Antibody Fv design against a bacterial ABM domain-containing protein

The target is an ABM domain-containing protein from bacteria: MYMVRNVWKCARGKVPECLEVVKEVRASWASDGNTTGKIYTDYTDRMDTIAFEIEVESLDEYFNNQRSNYDELSPETEESVRQFNSNSVEGNRQVWEVIP

The starting Fv, with heavy (H:) and light (L:) chains each numbered sequentially: VH: EVQLVESGAEVKKPGSSVKVSCKASGDTFGNAAYSWVRQAPGQGLEWMGGILSIYGIANYAQKFQGRVTITADESTSTAYMELSSLRSEDTAVYYCARQEVGWFFFLPYLRPFDVWGQGTTVTVSS VL: QSALTQPASVSGSLGQSVTISCTGSSSYDISKHNVSWYQQHPGKAPNLMIYDKNRQSGVSNRFSGSKSGNTASLTISGLQAEDEADYYCSSRAGKGQRVFGGGTKLTVL

The predicted pose of the binder on its target:
Amino acid sequence: MYMVRNVWKCARGKVPECLEVVKEVRASWASDGNTTGKIYTDYTDRMDTIAFEIEVESLDEYFNNQRSNYDELSPETEESVRQFNSNSVEGNRQVWEVIP
Amino acid sequence: EVQLVESGAEVKKPGSSVKVSCKASGDTFGNAAYSWVRQAPGQGLEWMGGILSIYGIANYAQKFQGRVTITADESTSTAYMELSSLRSEDTAVYYCARQEVGWFFFLPYLRPFDVWGQGTTVTVSS
Amino acid sequence: QSALTQPASVSGSLGQSVTISCTGSSSYDISKHNVSWYQQHPGKAPNLMIYDKNRQSGVSNRFSGSKSGNTASLTISGLQAEDEADYYCSSRAGKGQRVFGGGTKLTVL
């Protein structure tokens, strides 16, 4: 079991807009039957930061789905993604092994 | 101005293979997906498969799974489709088509087929 | 056999409007997906006209797309002789999968 965390740095003052998009994308993925997870904002550390976590059984399956699953987004989600891309600065991904 | 130029017409015998090329110009090859769509005489358009060129990962329609191989060569900006075990019903025009890739982080999503090649006529006859 | 159902043919008189439908199935519900429309003249490659409700650059404003539930529609107003062509819809058919409708032959009377 692995925890995958995607972390995004938003442009200054754009966290509310970015957060709305992450919530919309999560909802869209859930309606398509994909695995979802928790969304966080920074409490301390780097300001203007959003994180999205999921737990996965297989890293290979997770990355293969991310790299080969080039489906369309819903029309509503596609517009939200454009807004997110304009309001975000950078991101990184963390992978942790879950200890039962 | 993106253009797709396909290889020339082919005449093949049943049981053989054909490999059609699609050279892209005027665009960033690694920032797109390339699909193959065929059209038998008097018939509609049929999606065969496509490749996301940056990762070299292909997806195939179930009907063609096991007979079609789609590859990409970034160094020459060329996508290839090879169809094996040819039959007479494989006689068709084979189009390559480009899709612009959008990104939500590391998740690619595809736009419609905005650029098409001129088509390659493949005739399968004894 | 196509997962997207289109009428085989439609016709209209010069200057009139026509609508071409594209309906998904229980297996290919298009209500949550973009639908694209392609025009194909005889002997030529298909040409992208509409993505969802947005016209491709250079496409006449006589062409418009809409979607209601599991049915997408291409409407062509002010029919001209050069609009006589085959029209295909396309949409998602699953992860990494695409499908075309069976096509509609438009005849301008």
């Amino acid at each position: 079991m692995y925890m995958v965390r995607n972390v995004w740095k938003c442009a200054r003052g754009k966290v509310p807009e970015c957060l709305e998009v992450v919530k919309e994308v999560r909802a869209s993925w859930a309606s398509d039957g994909n695995t979802t997870g928790k969304i966080y904002t920074d409490y301390t550390d780097r300001m203007d930061t959003i994180a999205f976590e999921i737990e996965v059984e297989s890293l290979d399956e997770y990355f293969n789905n991310q790299r080969s699953n080039y489906d369309e987004l819903s029309p509503e989600t596609e517009e939200s993604v454009r807004q997110f891309n304009s309001n975000s600065v950078e991101g990184n991904r963390q992978v942790w092994e879950v200890i039962p | 101005e993106v253009q797709l130029v396909e290889s020339g017409a082919e005449v093949k015998k049943p049981g053989s293979s054909v490999k059609v090329s699609c050279k892209a110009s005027g665009d960033t090859f690694g920032n797109a997906a390339y699909s193959w769509v065929r059209q038998a005489p008097g018939q509609g358009l049929e999606w065969m498969g496509g490749i996301l060129s940056i990762y070299g990962i292909a997806n195939y329609a179930q009907k063609f799974q096991g007979r079609v191989t789609i590859t990409a060569d970034e160094s020459t900006s060329t996508a290839y489709m090879e169809l094996s075990s040819l039959r007479s019903e494989d006689t068709a025009v084979y189009y390559c088509a480009r899709q612009e890739v959008g990104w939500f982080f590391f998740l690619p999503y595809l736009r419609p087929f905005d650029v098409w090649g001129q088509g390659t006529t493949v005739t399968v006859s004894s | 056999q196509s997962a997207l159902t289109q009428p085989a043919s439609v016709s209209g008189s010069l200057g009139q409007s026509v609508t071409i439908s594209c309906t998904g199935s229980s297996s290919y519900d298009i209500s949550k997906h973009n639908v694209s429309w392609y025009q194909q003249h005889p002997g030529k490659a298909p040409n992208l006209m509409i993505y969802d409700k947005n016209r491709q650059s250079g496409v006449s404003n006589r062409f418009s797309g809409s979607k209601s539930g599991n049915t997408a529609s291409l409407t062509i107003s002010g029919l001209q002789a050069e609009d006589e062509a085959d029209y295909y819809c396309s949409s998602r058919a699953g992860k990494g999968q695409r499908v075309f409708g069976g096509g509609t032959k438009l005849t301008v009377l």

All structures and binding outcomes here are computed predictions, with no experiments behind them.

Round 1 tries H:Y55E/H:P108S, which is expected to weaken binding relative to the starting design, the first parent. In the parent, H:Y55 rests against target R67 and H:P108 against target Y70. The variant cannot be placed reliably on the target. Glutamate could in principle pair with arginine, but the edits remove an aromatic face and a backbone-stiffening proline, and either loss may matter.

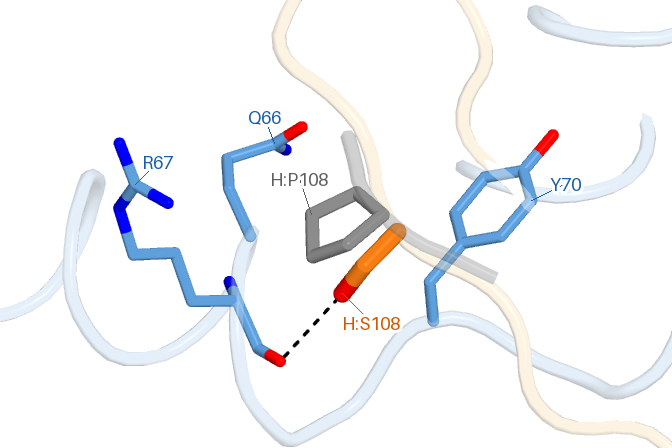
H:P108S beside target Q66, R67 and Y70, with the old side chain gray, the new one orange and target residues blue. In every panel, a dashed line is a polar contact in that particular model; the discussion ignores those that don't recur across predictions.

Round 2 makes H:Y109E/L:K95H, for which we'd expect weaker binding than the parent's. H:Y109 lies against target L73 and E78, while L:K95 hydrogen-bonds to target N34 and touches target N69. No dependable binding mode emerges after the edits. Putting an acid next to target E78 is a plausible problem, though the light-chain edit may contribute.

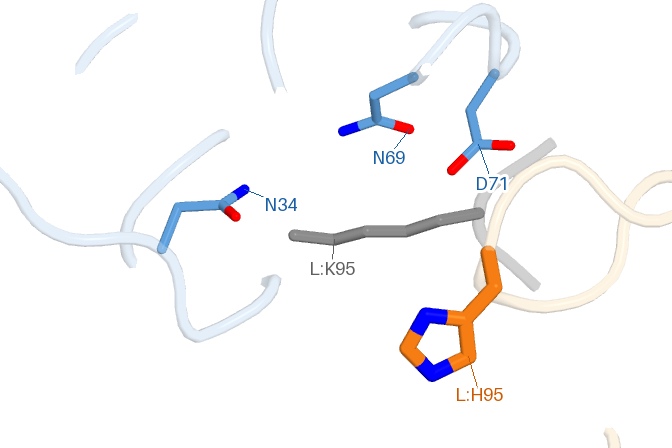
L:K95H near target N34, N69 and D71, with the variant laid onto the parent's pose.

In round 3, with H:W103T/H:Y109V, the predicted strength of binding shrinks. The parent uses the backbone of H:W103 to hydrogen-bond to target N85, and H:Y109 to cover target L73 and E78. The variant's placement is uncertain. Threonine retains the backbone groups, but two small, branched residues in place of aromatics may reshape CDR-H3 or leave that surface uncovered.

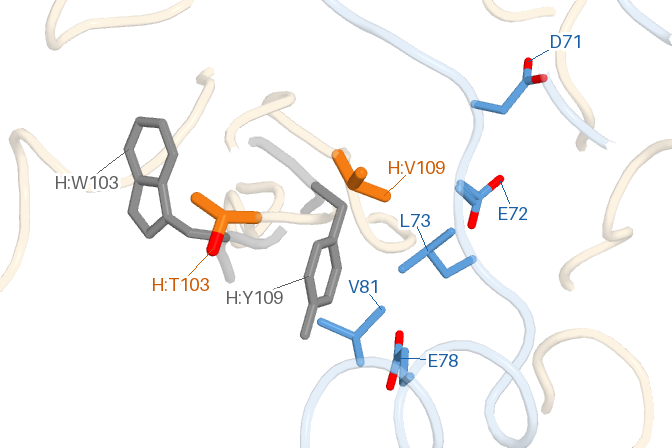
H:Y109V and H:W103T with target D71, E72, L73, E78 and V81.

Round 4's variant, H:N59F/H:F104Y, shows reduced predicted binding. In the parent, H:N59 hydrogen-bonds to target Y70 and the backbone of target S68, and H:F104 sits among target V25, V81 and F84. Phenylalanine cannot make those side-chain hydrogen bonds, and tyrosine brings a hydroxyl to a hydrophobic patch. Either could explain why no convincing complex is modelled.

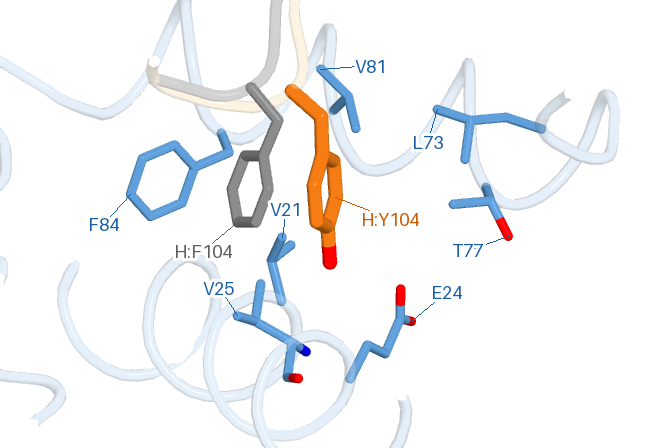
H:F104Y with target residues including V21, V25, V81 and F84.

Round 5 tests L:N34R alone, and all told the variant is predicted to bind more weakly. The parent's L:N34 makes a backbone hydrogen bond to target E72, while the variant has no well-defined position on the target. Nearby target acids would seem to suit arginine, so its long side chain may simply fit poorly.

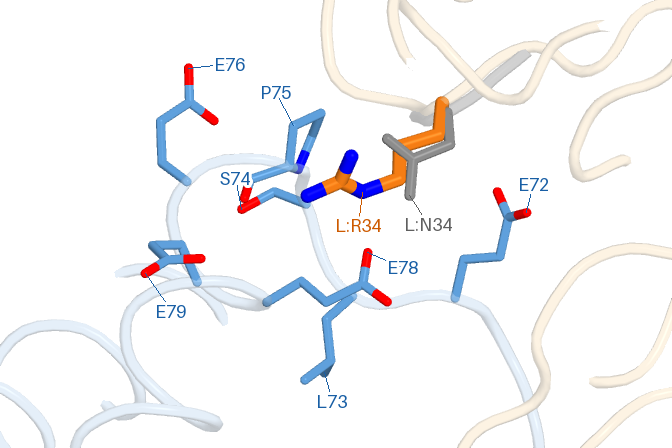
L:N34R laid onto the parent's pose, near target E72, P75, E76, E78 and E79.

Round 6 introduces H:F105E/H:P108D, which is expected to weaken binding. Both original residues meet target aromatics: H:F105 contacts W8 and F84, and H:P108 contacts Y70. The new complex is too uncertain to interpret, but carboxylates are costly to bury and probably make poor partners for these rings.

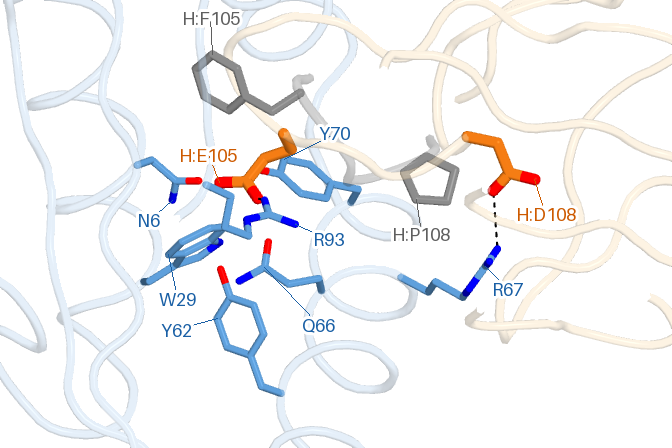
H:F105E and H:P108D with target N6, W29, Y62, Q66, R67, Y70 and R93.

Round 7 tests L:N34H, for which we'd expect much stronger binding than the parent's. Histidine keeps the backbone hydrogen bond to target E72, adds hydrogen bonds to target E78 and the backbone of target L73, and nestles against target E72, P75 and E78. A compact ring with polar nitrogens seems to fit where asparagine offers too little and arginine may be too long.

Elsewhere, H:I57 gains contact with target Y70 and H:L110 with target D71. H:N59 loses its bond to target S68, and H:R111 is no longer close to the like charge of target R82. This variant becomes the parent.

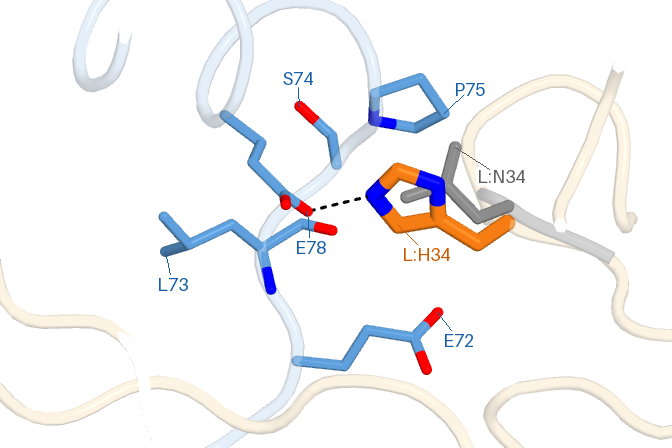
L:N34H with target E72, L73, S74, P75 and E78, the old binder laid onto the new pose.

In round 8, with H:G50D/H:L107E, the predicted strength of binding grows. H:G50 only grazes target Y70, whereas aspartate presses against it and forms a hydrogen bond. Likewise, H:L107 hardly reaches target Q66, whereas glutamate contacts it and hydrogen-bonds to it. H:F105 also picks up target G91, N92 and R93, while H:F106 loses target Q66. Each acid gives a polar target side chain a partner, which may explain the gain, but their shares cannot be separated. Both edits carry forward.

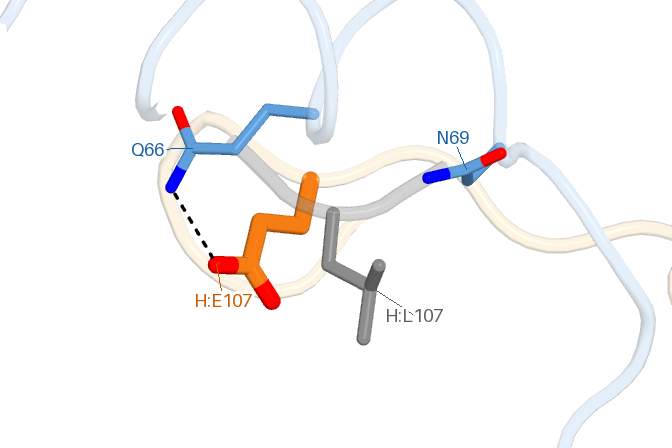
H:L107E beside target Q66 and N69.

Round 9's variant, H:G30N/H:I57L, shows reduced binding in the predictions. Neither glycine nor asparagine at H:30 steadily touches the target. Leucine at H:57 keeps isoleucine's contacts with target R67 and S68 and its backbone hydrogen bond to target Y70. The contacts do not explain the decline, and the parent stays.

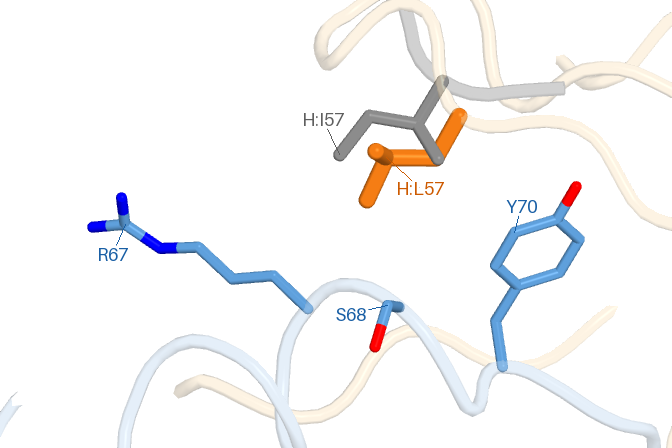
H:I57L beside target R67, S68 and Y70.

Round 10 makes H:Q99R/L:Y28L, and overall the variant is predicted to bind about as well as the parent. H:Q99 has no lasting target contact, but arginine reaches target E72 to form a salt bridge. L:28 stays out of contact, and H:F104 adds target V21. The salt bridge may barely repay the cost of shedding water, or the other edit may offset it. Neither edit is kept.

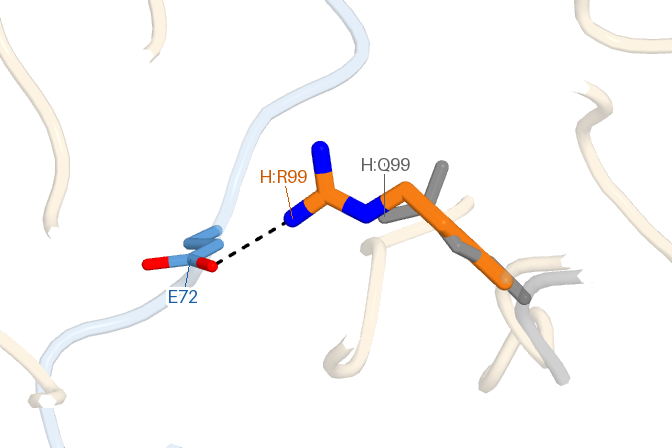
H:Q99R beside target E72.

Round 11 applies the reversions H:D50G/L:H34N, which are expected to weaken binding sharply. Glycine gives up the hydrogen bond and packing with target Y70. Asparagine still bonds to the backbone of target L73, but loses histidine's bond to target E78 and its fit against target E72, S74 and P75. H:F105 and H:F106 also change partners. The result agrees with round 7 on the value of histidine, without isolating the aspartate. The parent is retained.

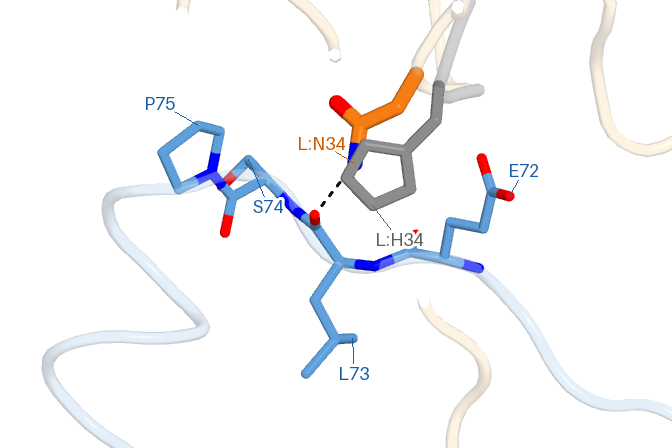
L:H34N with target E72, L73, S74 and P75, the old binder laid onto the new pose.

Round 12 tries H:S53P/H:R111T, for which we'd expect much weaker binding than the parent's. H:53 has no steady target contact in either form. H:R111 forms a salt bridge with target E78, despite lying near target R82, and threonine engages neither. H:N59 also loses contacts with target Y70, as does H:F105 with target R93. Losing the salt bridge plausibly outweighs any relief from repulsion, though this pair alone cannot clear the proline. The variant is set aside.

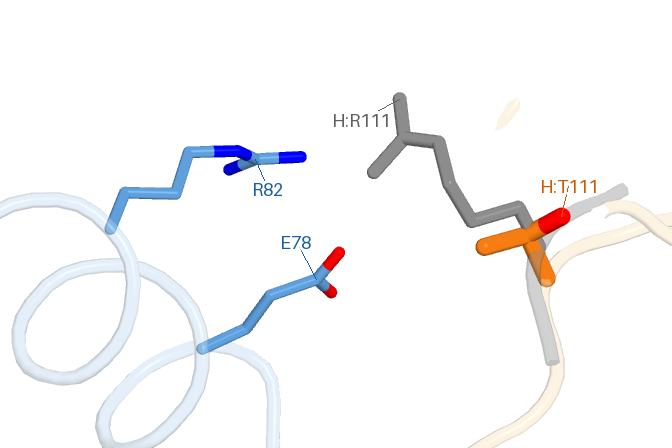
H:R111T beside target E78 and R82.

In round 13, with H:S53P/H:V101L, the predicted strength of binding rises. Neither position makes steady contact before or after, so the effect is presumably indirect, perhaps through loop shape. H:E107 gains a salt bridge with target R93, H:L110 reaches target E72, and L:K95 hydrogen-bonds to target N69, while H:N59 again loses contacts with target Y70. Since proline is tolerated here, H:R111T is the likelier cause of round 12's drop. Both new edits join the parent.

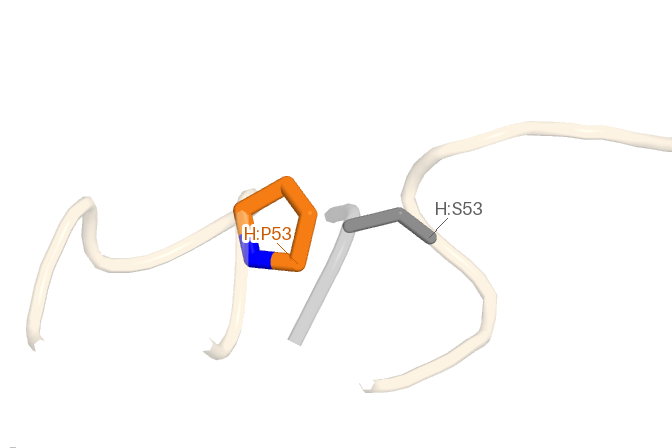
H:S53P, with no target residue close enough to draw.

Round 14's variant, H:F105G, shows reduced modelled binding. The phenylalanine spans target N6, W8, G91 and N92 on the strands, whereas glycine only brushes target W8, F84 and N85. CDR-H2 contacts shift too: H:D50 trades its hydrogen bond with target Y70 for a salt bridge with target R67, and H:Y55 moves from target R67 to F63. The ring therefore seems to help set the position of the wider interface. The parent keeps it.

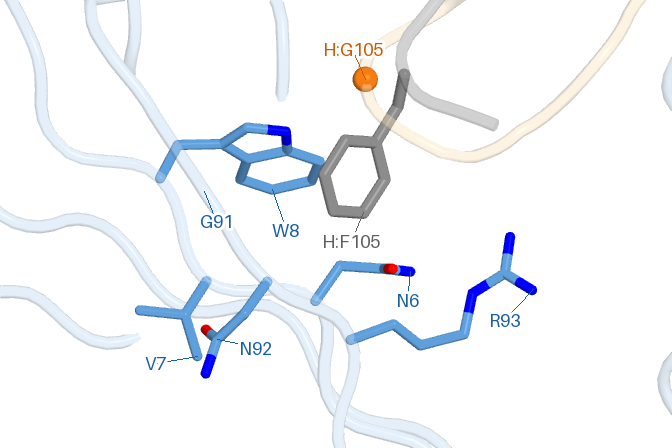
H:F105G with target N6, V7, W8, G91, N92 and R93.

Round 15 tests L:R92N, and on balance the variant is predicted to bind more weakly. Arginine lies along target D71 and E72 and forms a salt bridge with D71. Asparagine manages only a hydrogen bond to D71, and H:F105 shifts from target N6, G91 and N92 to F84. This acidic target loop appears to prefer a long, positive side chain, and the edit is dropped.

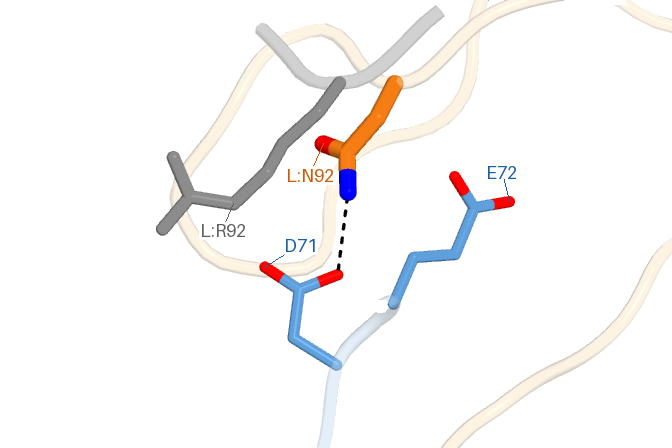
L:R92N beside target D71 and E72.

The best design is the round 13 variant, which carries H:G50D/H:S53P/H:V101L/H:L107E/L:N34H. Its interface is confidently modelled, and it is predicted to bind far better than the starting Fv.

Its sequence: VH: EVQLVESGAEVKKPGSSVKVSCKASGDTFGNAAYSWVRQAPGQGLEWMGDILPIYGIANYAQKFQGRVTITADESTSTAYMELSSLRSEDTAVYYCARQELGWFFFEPYLRPFDVWGQGTTVTVSS VL: QSALTQPASVSGSLGQSVTISCTGSSSYDISKHHVSWYQQHPGKAPNLMIYDKNRQSGVSNRFSGSKSGNTASLTISGLQAEDEADYYCSSRAGKGQRVFGGGTKLTVL

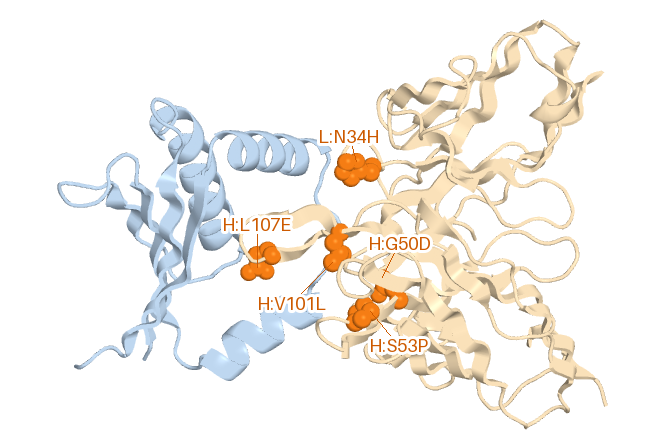
The whole final complex, with the target pale blue, the binder pale orange and side chains that differ from the start as orange spheres.

The predictions favor a binder that meets the target's Y70 to E78 stretch with well-fitted polar side chains. The clearest gain is histidine at L:34, in preference to asparagine or arginine. Arginine is favored at L:92, opposite target D71, and probably at H:111, opposite target E78. Acids at H:50 and H:107 are favored as a pair, the first engaging target Y70 and the second target Q66 and R93. H:P53 and H:L101 also help as a pair, apparently without direct contact.

The predictions also favor keeping CDR-H3 aromatic, most clearly at H:F105 on the target's strands. H:F104 on target V25, V81 and F84, and H:Y109 on target L73 and E78, look worth keeping too, as do H:Y55 and H:P108, although that evidence comes from paired edits. They argue against replacing these rings with small or acidic residues, shortening the arginines at L:92 and H:111, or assuming that an extra positive charge near a target acid is enough to improve the design.